Target, a NIPSNAP family protein from Pseudomonadota (the sequence may be one domain of it): MIVEQRTYTLHPGRGPDYLAIYGEETYAASQRILGNMIGVFTTEIGELNQFITMVAYDSWEERAERRRQLRADPAYLRYSPQVRPMIVRQESKILIPAPFAPLK
Starting binder, a nanobody numbered sequentially along the chain: QVQLQESGGGLVQPGGSLRLSCAASGLTGSIVEASWYRQAPGKERELVATTDYEVDITQYADSVKGRFTISRDNAKNTVSLQMNSLKPEDTAVYYCNLGAERRGIYLFYWGQGTQVTVSS

Modelled complex:
């Protein structure tokens, strides 16, 4: 298992708009197509104005295929141009679960 | 450090043409997505054209379909917007947006913008 944490740093004040559009336009498609969505988060303390998703995959190859399918989905194609100007920076981390913790 | 520089803007008469270019410097990954947005005074930034090179899908705003063409030159690491049959309504600052991937990390970059003015 690998976990991808995607962090979208947004322009100040755009977090609620981003969250609303994601939830309305593409969350259902993302959940269906990506398969194992762990969660969707925003930051409360620390570096503010971030939208964070965490998705688990069995392999890098599965992640690549599922994200390709998502990017071709009609819901994503409507969503992406609306939110792109809200994003200052996007970063991804690939996380490896520790063997002693519940997520494996 | 990655920097994007737009060029090719300027003043043009209605019906004229311009070709915008966006050159990336310091890019260490592959361009996998390219977009052009525009912003007129007092308005929000809006999509003009976007293309996702991994799934080979291109989208245009309805107001520019058939008049504008997005393209890239992999050898020069540049993205272009050919703008034909220009109208006064196309007057705006045009921004390049590039998505690049390296080793599974996807990063977005914005240019500084180039002014396009369509005026008789």
């Amino acid at each position: 298992m690998i976990v991808e944490q995607r962090t979208y740093t947004l322009h100040p004040g755009r977090g609620p708009d981003y969250l609303a559009i994601y939830g309305e336009e593409t969350y259902a498609a993302s959940q269906r197509i990506l398969g194992n969505m762990i969660g969707v988060f925003t930051t409360e303390i620390g570096e503010l104005n971030q939208f964070i998703t965490m998705v688990a995959y069995d392999s890098w190859e599965e992640r690549a295929e599922r994200r390709r399918q998502l990017r071709a989905d009609p819901a994503y194609l409507r969503y992406s141009p609306q939110v792109r100007p809200m994003i200052v920076r996007q970063e991804s981390k690939i996380l490896i679960p520790a063997p002693f913790a519940p997520l494996k | 450090q990655v920097q994007l520089q737009e060029s090719g803007g300027g003043l043009v008469q209605p019906g004229g043409s311009l070709r915008l270019s966006c050159a990336a410097s310091g890019l260490t990954g592959s361009i996998v997505e390219a977009s052009w947005y525009r912003q007129a005074p007092g308005k929000e930034r809006e999509l003009v054209a976007t293309t996702d090179y991994e799934v080979d899908i291109t989208q245009y705003a309805d107001s520019v379909k058939g008049r504008f063409t997005i393209s890239r030159d992999n050898a020069k690491n540049t993205v272009s917007l050919q703008m034909n049959s220009l109208k006064p309504e196309d007057t705006a600052v045009y921004y390049c947006n590039l998505g690049a991937e390296r080793r599974g990390i996807y990063l977005f970059y914005w240019g500084q913008g180039t002014q396009v003015t369509v005026s008789s």

The structures and outcomes below are a prediction model's view of the interface, not laboratory results, and whether any of these designs really binds is unknown.

The first design carried I57S + Q59I, both in CDR2. It came out behind the starting nanobody in the prediction and was not kept. I57 had rested against the target's A72 and L77, and S57 kept only marginal contact with L77. Q59 had also lain against L77 while hydrogen-bonding to its backbone; I59 kept the first contact but lost the hydrogen bond. Small, polar serine probably suits this greasy spot less well than isoleucine.

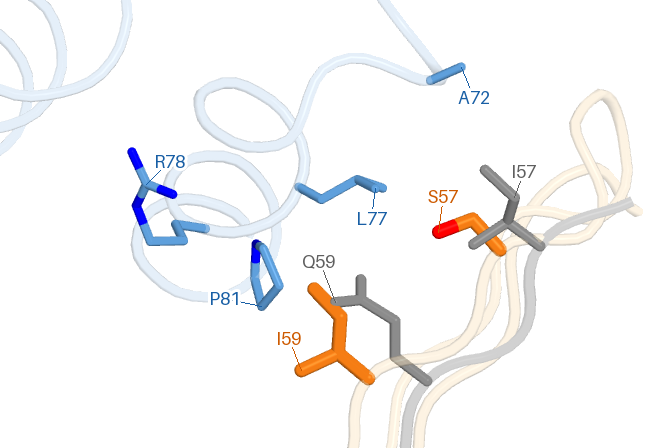
Close-up of I57S and Q59I, with the old side chains in gray, the new ones in orange and the target's A72, L77, R78 and P81 in blue. Only one of the repeated predictions is pictured each time, with dashes for its possible hydrogen bonds; the text counts only contacts that most of the models share.

I105T + L107Y changed two neighbors in CDR3. The pair was predicted to be harmless, level with the best design so far, which stayed the starting nanobody. I105 had only brushed the target's S92, while T105 settled against E91. L107 had been the residue on E91, and Y107 just grazed Q90. The contact with E91 passed from one replacement to the other, which may be why little changed.

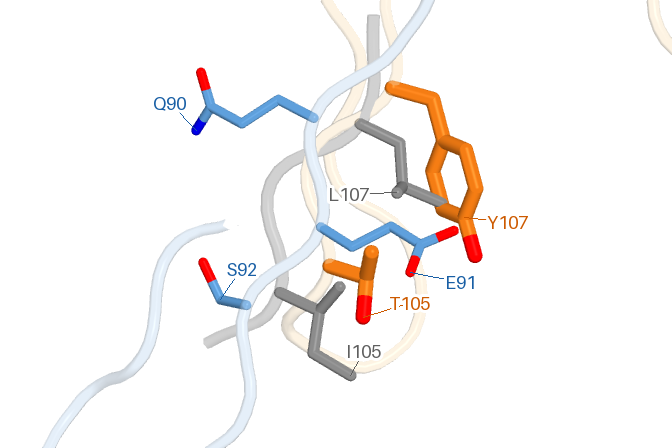
Close-up of I105T and L107Y, with the target's Q90, E91 and S92.

D52P + L107E paired a CDR2 replacement with one in CDR3. This design was predicted to be worse than the best so far and was dropped. D52 had formed a salt bridge with the target's R71, and P52 made no steady contact at all. L107 had rested on E91, whereas E107 only skimmed R89. The likely cost is the negative charge that had faced R71, since proline cannot supply one.

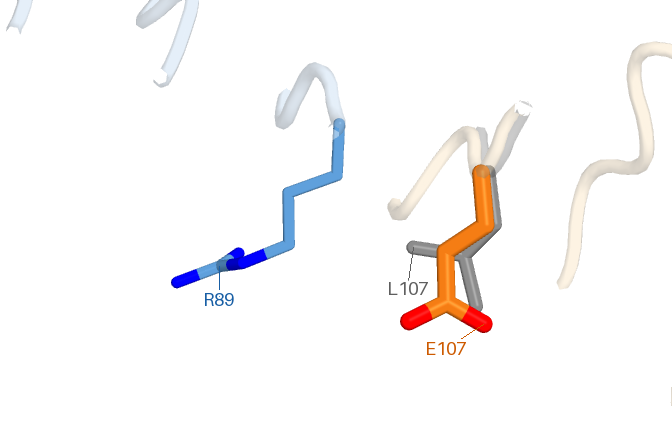
Close-up of L107E, with the old binder laid onto the new pose and the target's R89 shown.

The next design combined D52T in CDR2 with N97Q + F108L in CDR3. It fell behind in the prediction, so the starting nanobody remained the best. T52 gave up the salt bridge with the target's R71 and leaned on L77 instead. Q97 hydrogen-bonded to R84, which N97 had merely packed against. F108 had spanned R84, I87 and Q90, but L108 reached only R84. Elsewhere, the binder's E101 gained a salt bridge with R71, while V55 came away from R68 and Q59 lost its hold on L77. The new polar contacts apparently did not make up for those losses.

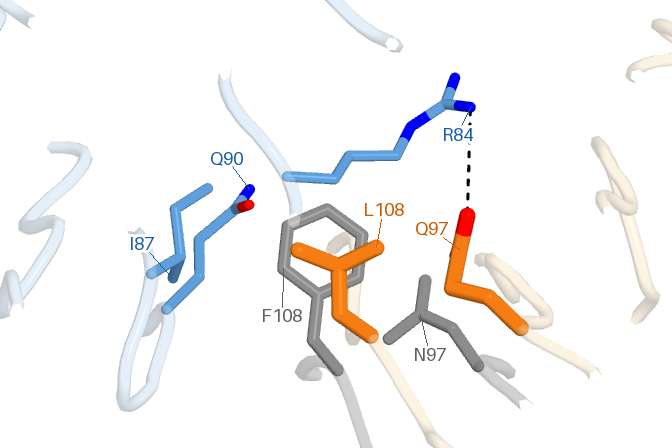
Close-up of N97Q and F108L, with the target's R84, I87 and Q90.

In CDR2, E54Q + I57L came next. The prediction put the pair behind the best design so far, and neither replacement was kept. E54 had packed on the target's R71 and formed a salt bridge with it; Q54 kept a hydrogen bond but no charge. L57 still lay against L77 but lost A72, which I57 had covered too. An uncharged partner for an arginine is probably a weaker one, though the design doesn't separate that from the change at 57.

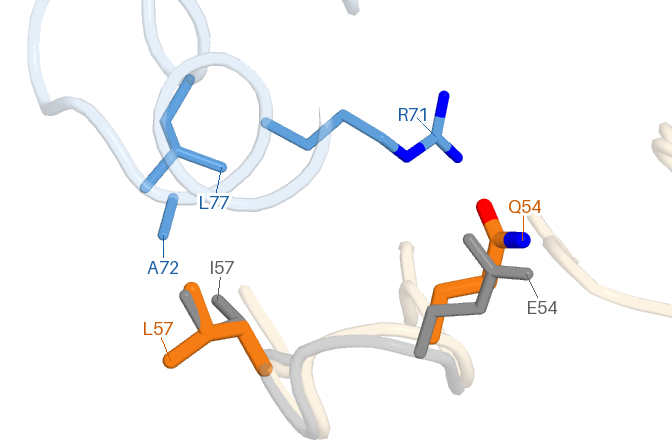
Close-up of E54Q and I57L, with the target's R71, A72 and L77.

One replacement from each loop made up E33Q + V55A + G104D, in CDR1, CDR2 and CDR3. The trio was predicted to be strongly harmful and was discarded. E33 had held the target's R84 by a salt bridge, and Q33 offered a hydrogen bond and packing instead. A55 touched A72 rather than R68, and D104 only grazed W60. T50 of the binder gained a hydrogen bond to R84, but Y37 and N97 no longer packed there, and Q59 lost its bond to the L77 backbone. Losing the negative charge opposite R84 may be a large part of this.

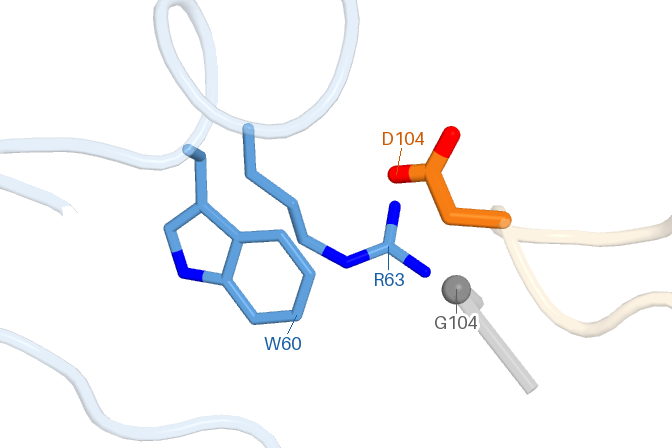
Close-up of G104D, with the target's W60 and R63.

S35D in CDR1 was combined with G104D + F108L in CDR3. Compared with the best design so far, this one came out behind, and the starting nanobody stayed in place. S35 had hardly met the target, but D35 packed on R84 and formed a salt bridge with it. D104 lay against W60. L108 kept I87 and lost R84 and Q90, while the binder's N97 and W110 also came off R84. The added charge seems to have taken the place of existing contacts on R84 more than it added to them.

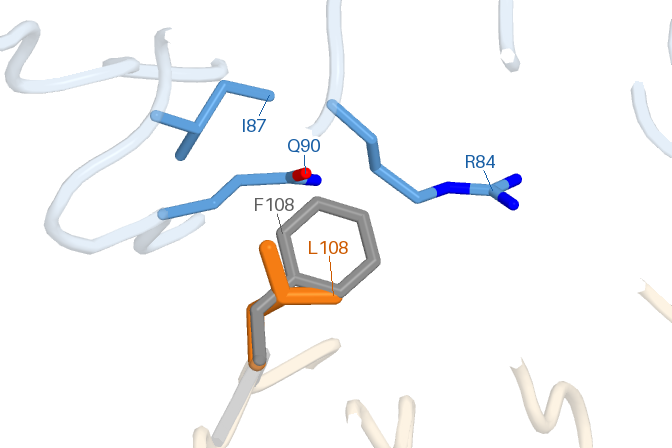
Close-up of F108L, with the target's R84, I87 and Q90.

T50W + E54D in CDR2 and G104Y in CDR3 brought in two large aromatic side chains. The design was nevertheless predicted to be harmful and was not carried forward. W50 rested on the target's L77, where T50 had touched nothing. D54 kept the salt bridge with R71 but not the packing. Y104 lay against W60 and gained a backbone-to-backbone hydrogen bond with S92. Q59 lost its hydrogen bond to the L77 backbone. That loss may matter, but the contacts don't really explain the result.

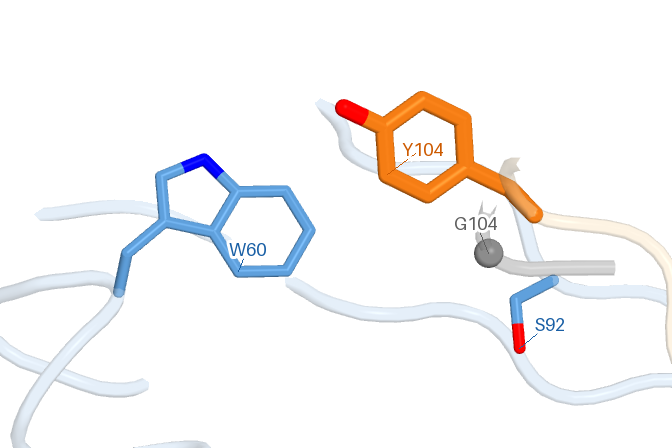
Close-up of G104Y, with the old binder laid onto the new pose and the target's W60 and S92 shown.

E54D + F108L joined CDR2 and CDR3. In the prediction this pair was neutral, about level with the best design so far, and it was not adopted. D54 touched the target's R68 in place of R71, giving up the salt bridge. L108 kept I87 but lost R84 and Q90, and the binder's W110 gained a hydrogen bond to the I87 backbone. That new bond may have offset some of what was lost.

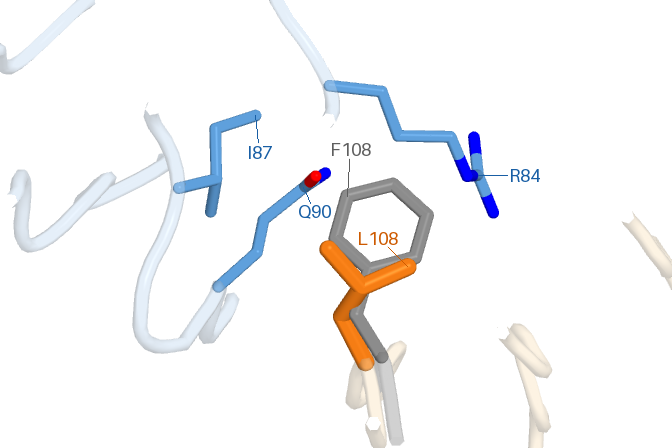
Close-up of F108L, with the target's R84, I87 and Q90.

Q59P in CDR2 was tried with G104S + Y106F in CDR3. This design came out behind and left the best one unchanged. Q59 had packed on the target's L77 and hydrogen-bonded to its backbone; P59 barely reached it. The CDR3 side looked sound: S104 gained a backbone-to-backbone hydrogen bond with S92, and F106 kept Y106's packing on Q90 while adding a bond of the same kind. The weak point was probably position 59, where proline has no polar side chain to replace glutamine's.

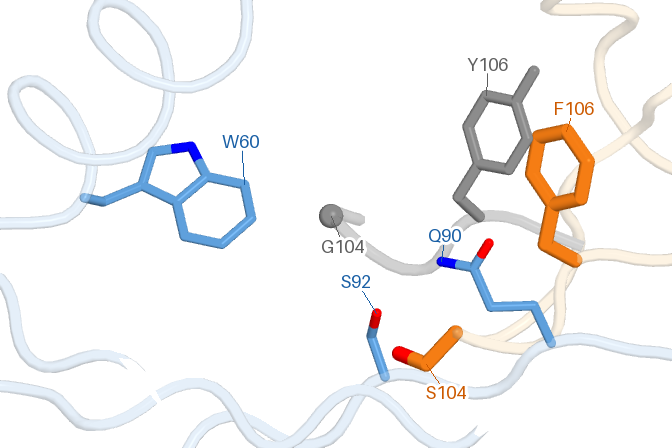
Close-up of G104S and Y106F, with the target's W60, Q90 and S92.

T50N + G99E changed one residue in CDR2 and one in CDR3. The pair was predicted to be helpful and became the best design so far. Neither T50 nor N50 met the target steadily. G99 had made no contact either, but E99 formed a salt bridge with the target's R84. A negative side chain facing an arginine is the likely source of the gain, although T50N was not tested separately.

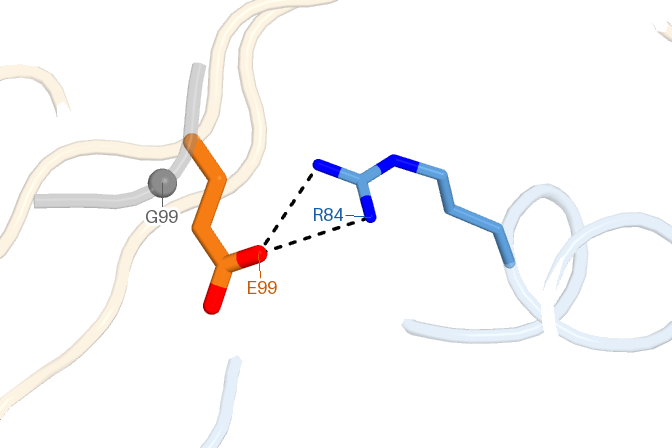
Close-up of G99E, with the target's R84.

From that design, N97L + F108V altered two more CDR3 positions. The prediction ranked the result lower, so N50 and E99 were carried on without these replacements. N97 had hydrogen-bonded to the target's R84 as well as packing on it, and L97 could only pack. F108 had lain across R84, I87 and R89, while V108 just brushed I87 and V88. Valine is probably too small to cover what phenylalanine had covered.

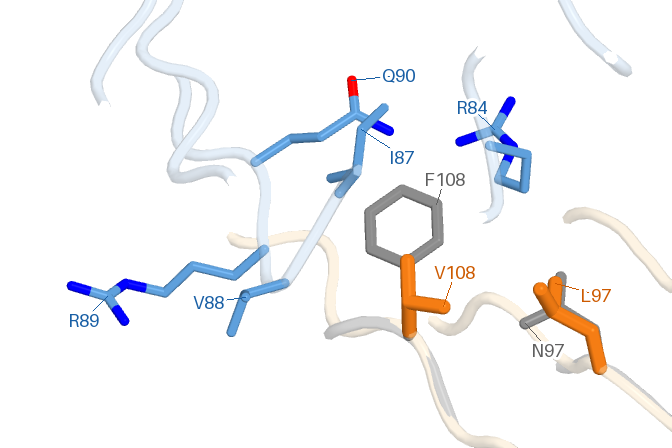
Close-up of N97L and F108V, with the target's R84, I87, V88, R89 and Q90.

R103S + I105T + F108E all fell in CDR3. This trio was predicted to be severely harmful and was rejected. The model could not settle on a trustworthy placement of the binder, so the new contacts can't be read. Before the change, F108 had packed on the target's R84, I87 and R89, I105 had lightly touched Q90 and E91, and R103 had made no contact. Putting a charged side chain where an aromatic one met I87 may have contributed.

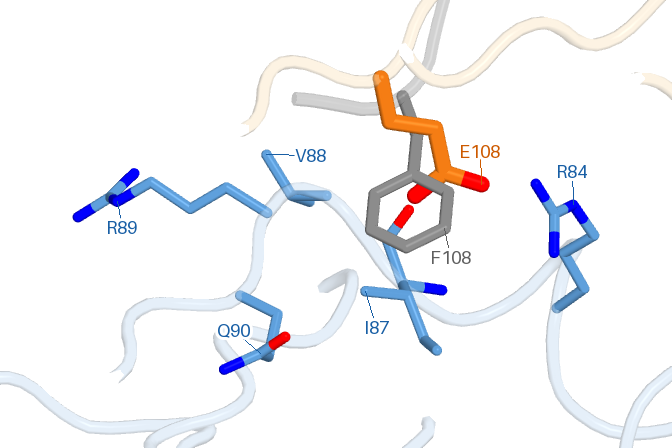
Close-up of F108E, with the variant laid onto the earlier design's pose and the target's R84, I87, V88, R89 and Q90 shown.

E99S + G104S + F108W was another CDR3 set. It came out behind in the prediction, and the version with E99 stayed the best. S99 lost the salt bridge with the target's R84. S104 only grazed S92, where G104 had made a backbone-to-backbone hydrogen bond. W108 sat on I87 and Q90, leaving R84 and R89. The binder's S35 and N50 did gain hydrogen bonds to R84, but these uncharged partners probably did not replace the lost glutamate.

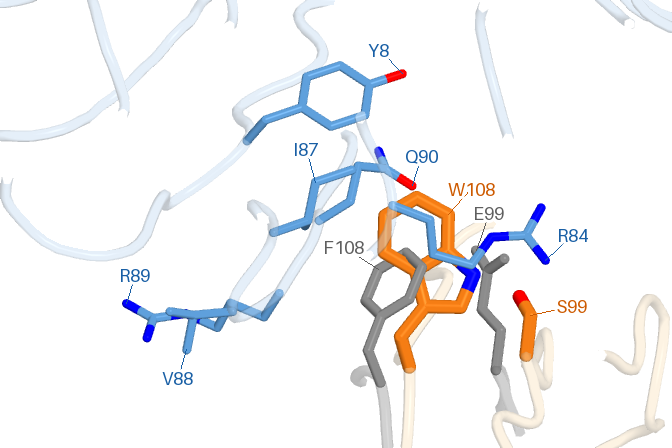
Close-up of E99S and F108W, with the target's Y8, R84, I87, V88, R89 and Q90.

N50T + T58N in CDR2 accompanied F108N in CDR3, the first of them restoring the starting residue. The design was predicted to be worse than the best so far and was set aside. Positions 50 and 58 had no steady contact before or after. F108 had packed on the target's R84, I87 and R89, and N108 made only faint contact with R84 and I87. I57 gained L77, and E99 gained a hydrogen bond to Q90. Small, polar asparagine is probably a poor stand-in for phenylalanine beside I87.

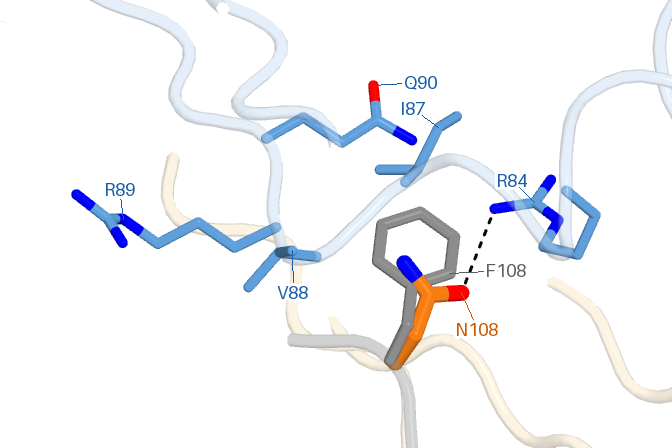
Close-up of F108N, with the target's R84, I87, V88, R89 and Q90.

V55L in CDR2 was joined by N97D + F108L in CDR3. The prediction placed this design far behind, and none of it was retained. L55 moved from the target's R68 and R71 to pack on A64 and R67, with its backbone hydrogen-bonding to R68. D97 formed a salt bridge with R84, and L108 kept only I87. N50 gained a hydrogen bond to R71, and I57 moved onto R68 and R71. Against that, Y37 lost its hydrogen bond to the P81 backbone and its packing on P85, and E54 lost its salt bridge with R71. The new charge pair evidently didn't make up for the disruption.

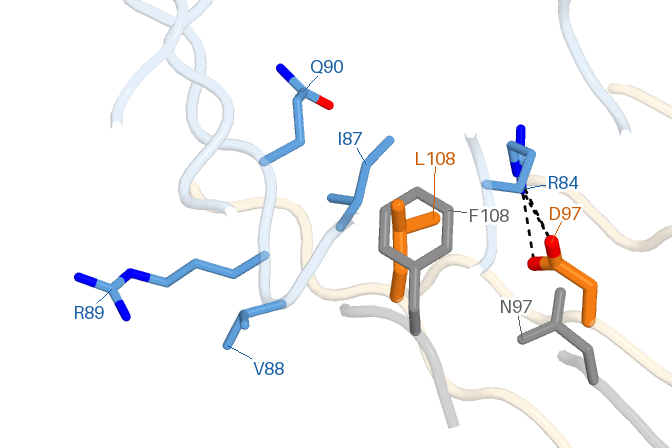
Close-up of N97D and F108L, with the target's R84, I87, V88, R89 and Q90.

T58N returned in CDR2, this time with Y106R + L107Y in CDR3. The trio came out far ahead in the prediction and became the best design so far. N58 still touched nothing. R106 kept the backbone-to-backbone hydrogen bond with the target's Q90 but lost the packing there, and its positive charge lay near that of R71, which is no obvious advantage. Y107 rested on R89 as L107 had. The gains appeared nearby: the binder's Y37 hydrogen-bonded to R84, and I105 packed on R89 and E91. Those may account for the improvement, but no single replacement can be credited.

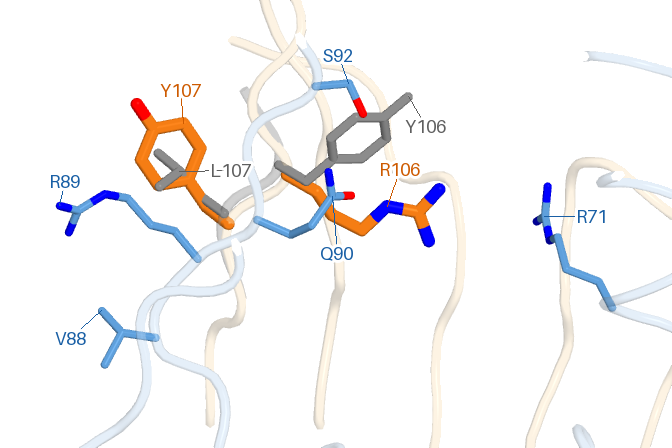
Close-up of Y106R and L107Y, with the target's R71, V88, R89, Q90 and S92.

V55T in CDR2 was combined with N97Q + I105M in CDR3. Together they were predicted to be helpful, and the design took over as the best so far. T55 only skimmed the target's R68 and R71, where V55 had packed on R68. Q97 lay on R84 as N97 had, and M105 covered the same R89 and E91 as I105. The framework residue W110 even lost its packing on R84. The listed contacts therefore don't explain the gain.

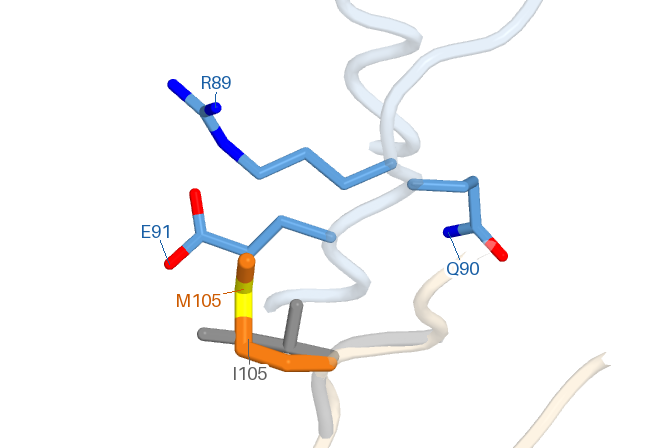
Close-up of I105M, with the target's R89, Q90 and E91.

T55A + I57P in CDR2 went with M105K in CDR3. This design was predicted to be far worse, and the previous one remained the best. A55 lost even the faint contact T55 had made, and P57 no longer reached the target's A72. K105 kept E91 but came off R89. Lysine and arginine are both positively charged, so repulsion may have played a part, alongside the loss at position 57.

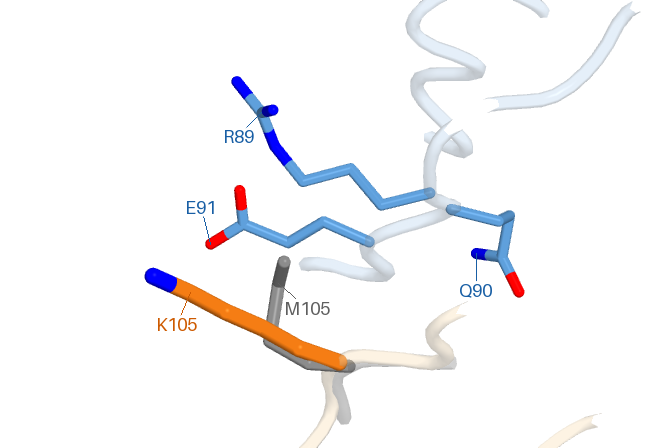
Close-up of M105K, with the target's R89, Q90 and E91.

The overall best was therefore the design that added V55T + N97Q + I105M to the earlier gains. It was predicted to be far better than the start, with a confidently modelled interface.

Final design: QVQLQESGGGLVQPGGSLRLSCAASGLTGSIVEASWYRQAPGKERELVANTDYETDINQYADSVKGRFTISRDNAKNTVSLQMNSLKPEDTAVYYCQLEAERRGMRYFYWGQGTQVTVSS

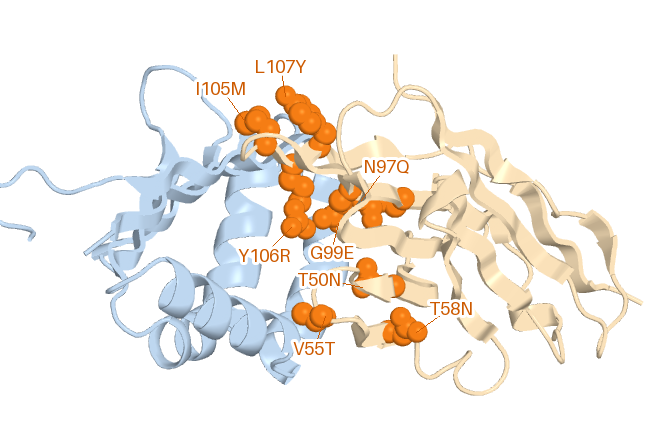
The whole final complex, with the target in pale blue, the binder in pale orange and the side chains that differ from the start as orange spheres.

What the predictions favor against this target is, first, negative charge facing its arginines. In the final model E33 reached R71 and R84, D52 and E54 paired with R71, and E99 paired with R84. Designs that lost the acid at 33, 52 or 99 all came out behind, always with other changes alongside. Position 54 was more forgiving, since aspartate there was harmless in one pairing. More acid was not automatically better: S35D and N97D both formed salt bridges with R84 in designs that fell behind.

CDR2 also needs a greasy side chain at 57, near A72 and L77, where isoleucine outlasted serine, leucine and proline. At 59, glutamine's hydrogen bond to the L77 backbone looks worth keeping, as both isoleucine and proline came in losing designs. Threonine at 55 was part of a gain, while alanine and leucine were not.

In CDR3, F108 is best left alone. Leucine was harmless once but otherwise sat in losing designs, as did valine, tryptophan, asparagine and glutamate. Position 105 suits isoleucine or methionine over R89 and E91; threonine gave mixed results, and lysine came with a large loss. At 107, leucine or tyrosine served, but glutamate did not. Asparagine or glutamine fits at 97 against R84. Glycine at 104 is the safer choice, since every replacement there came in a losing design. Arginine at 106 belonged to a large gain, but its closeness to R71 is no reason to add positive charge elsewhere.

The framework residues Y37, L47 and W110, which lie against P81 and P85, were never changed, so keeping them is a precaution and not a tested lesson. Most replacements were tried in company, so the advice on any single position remains tentative.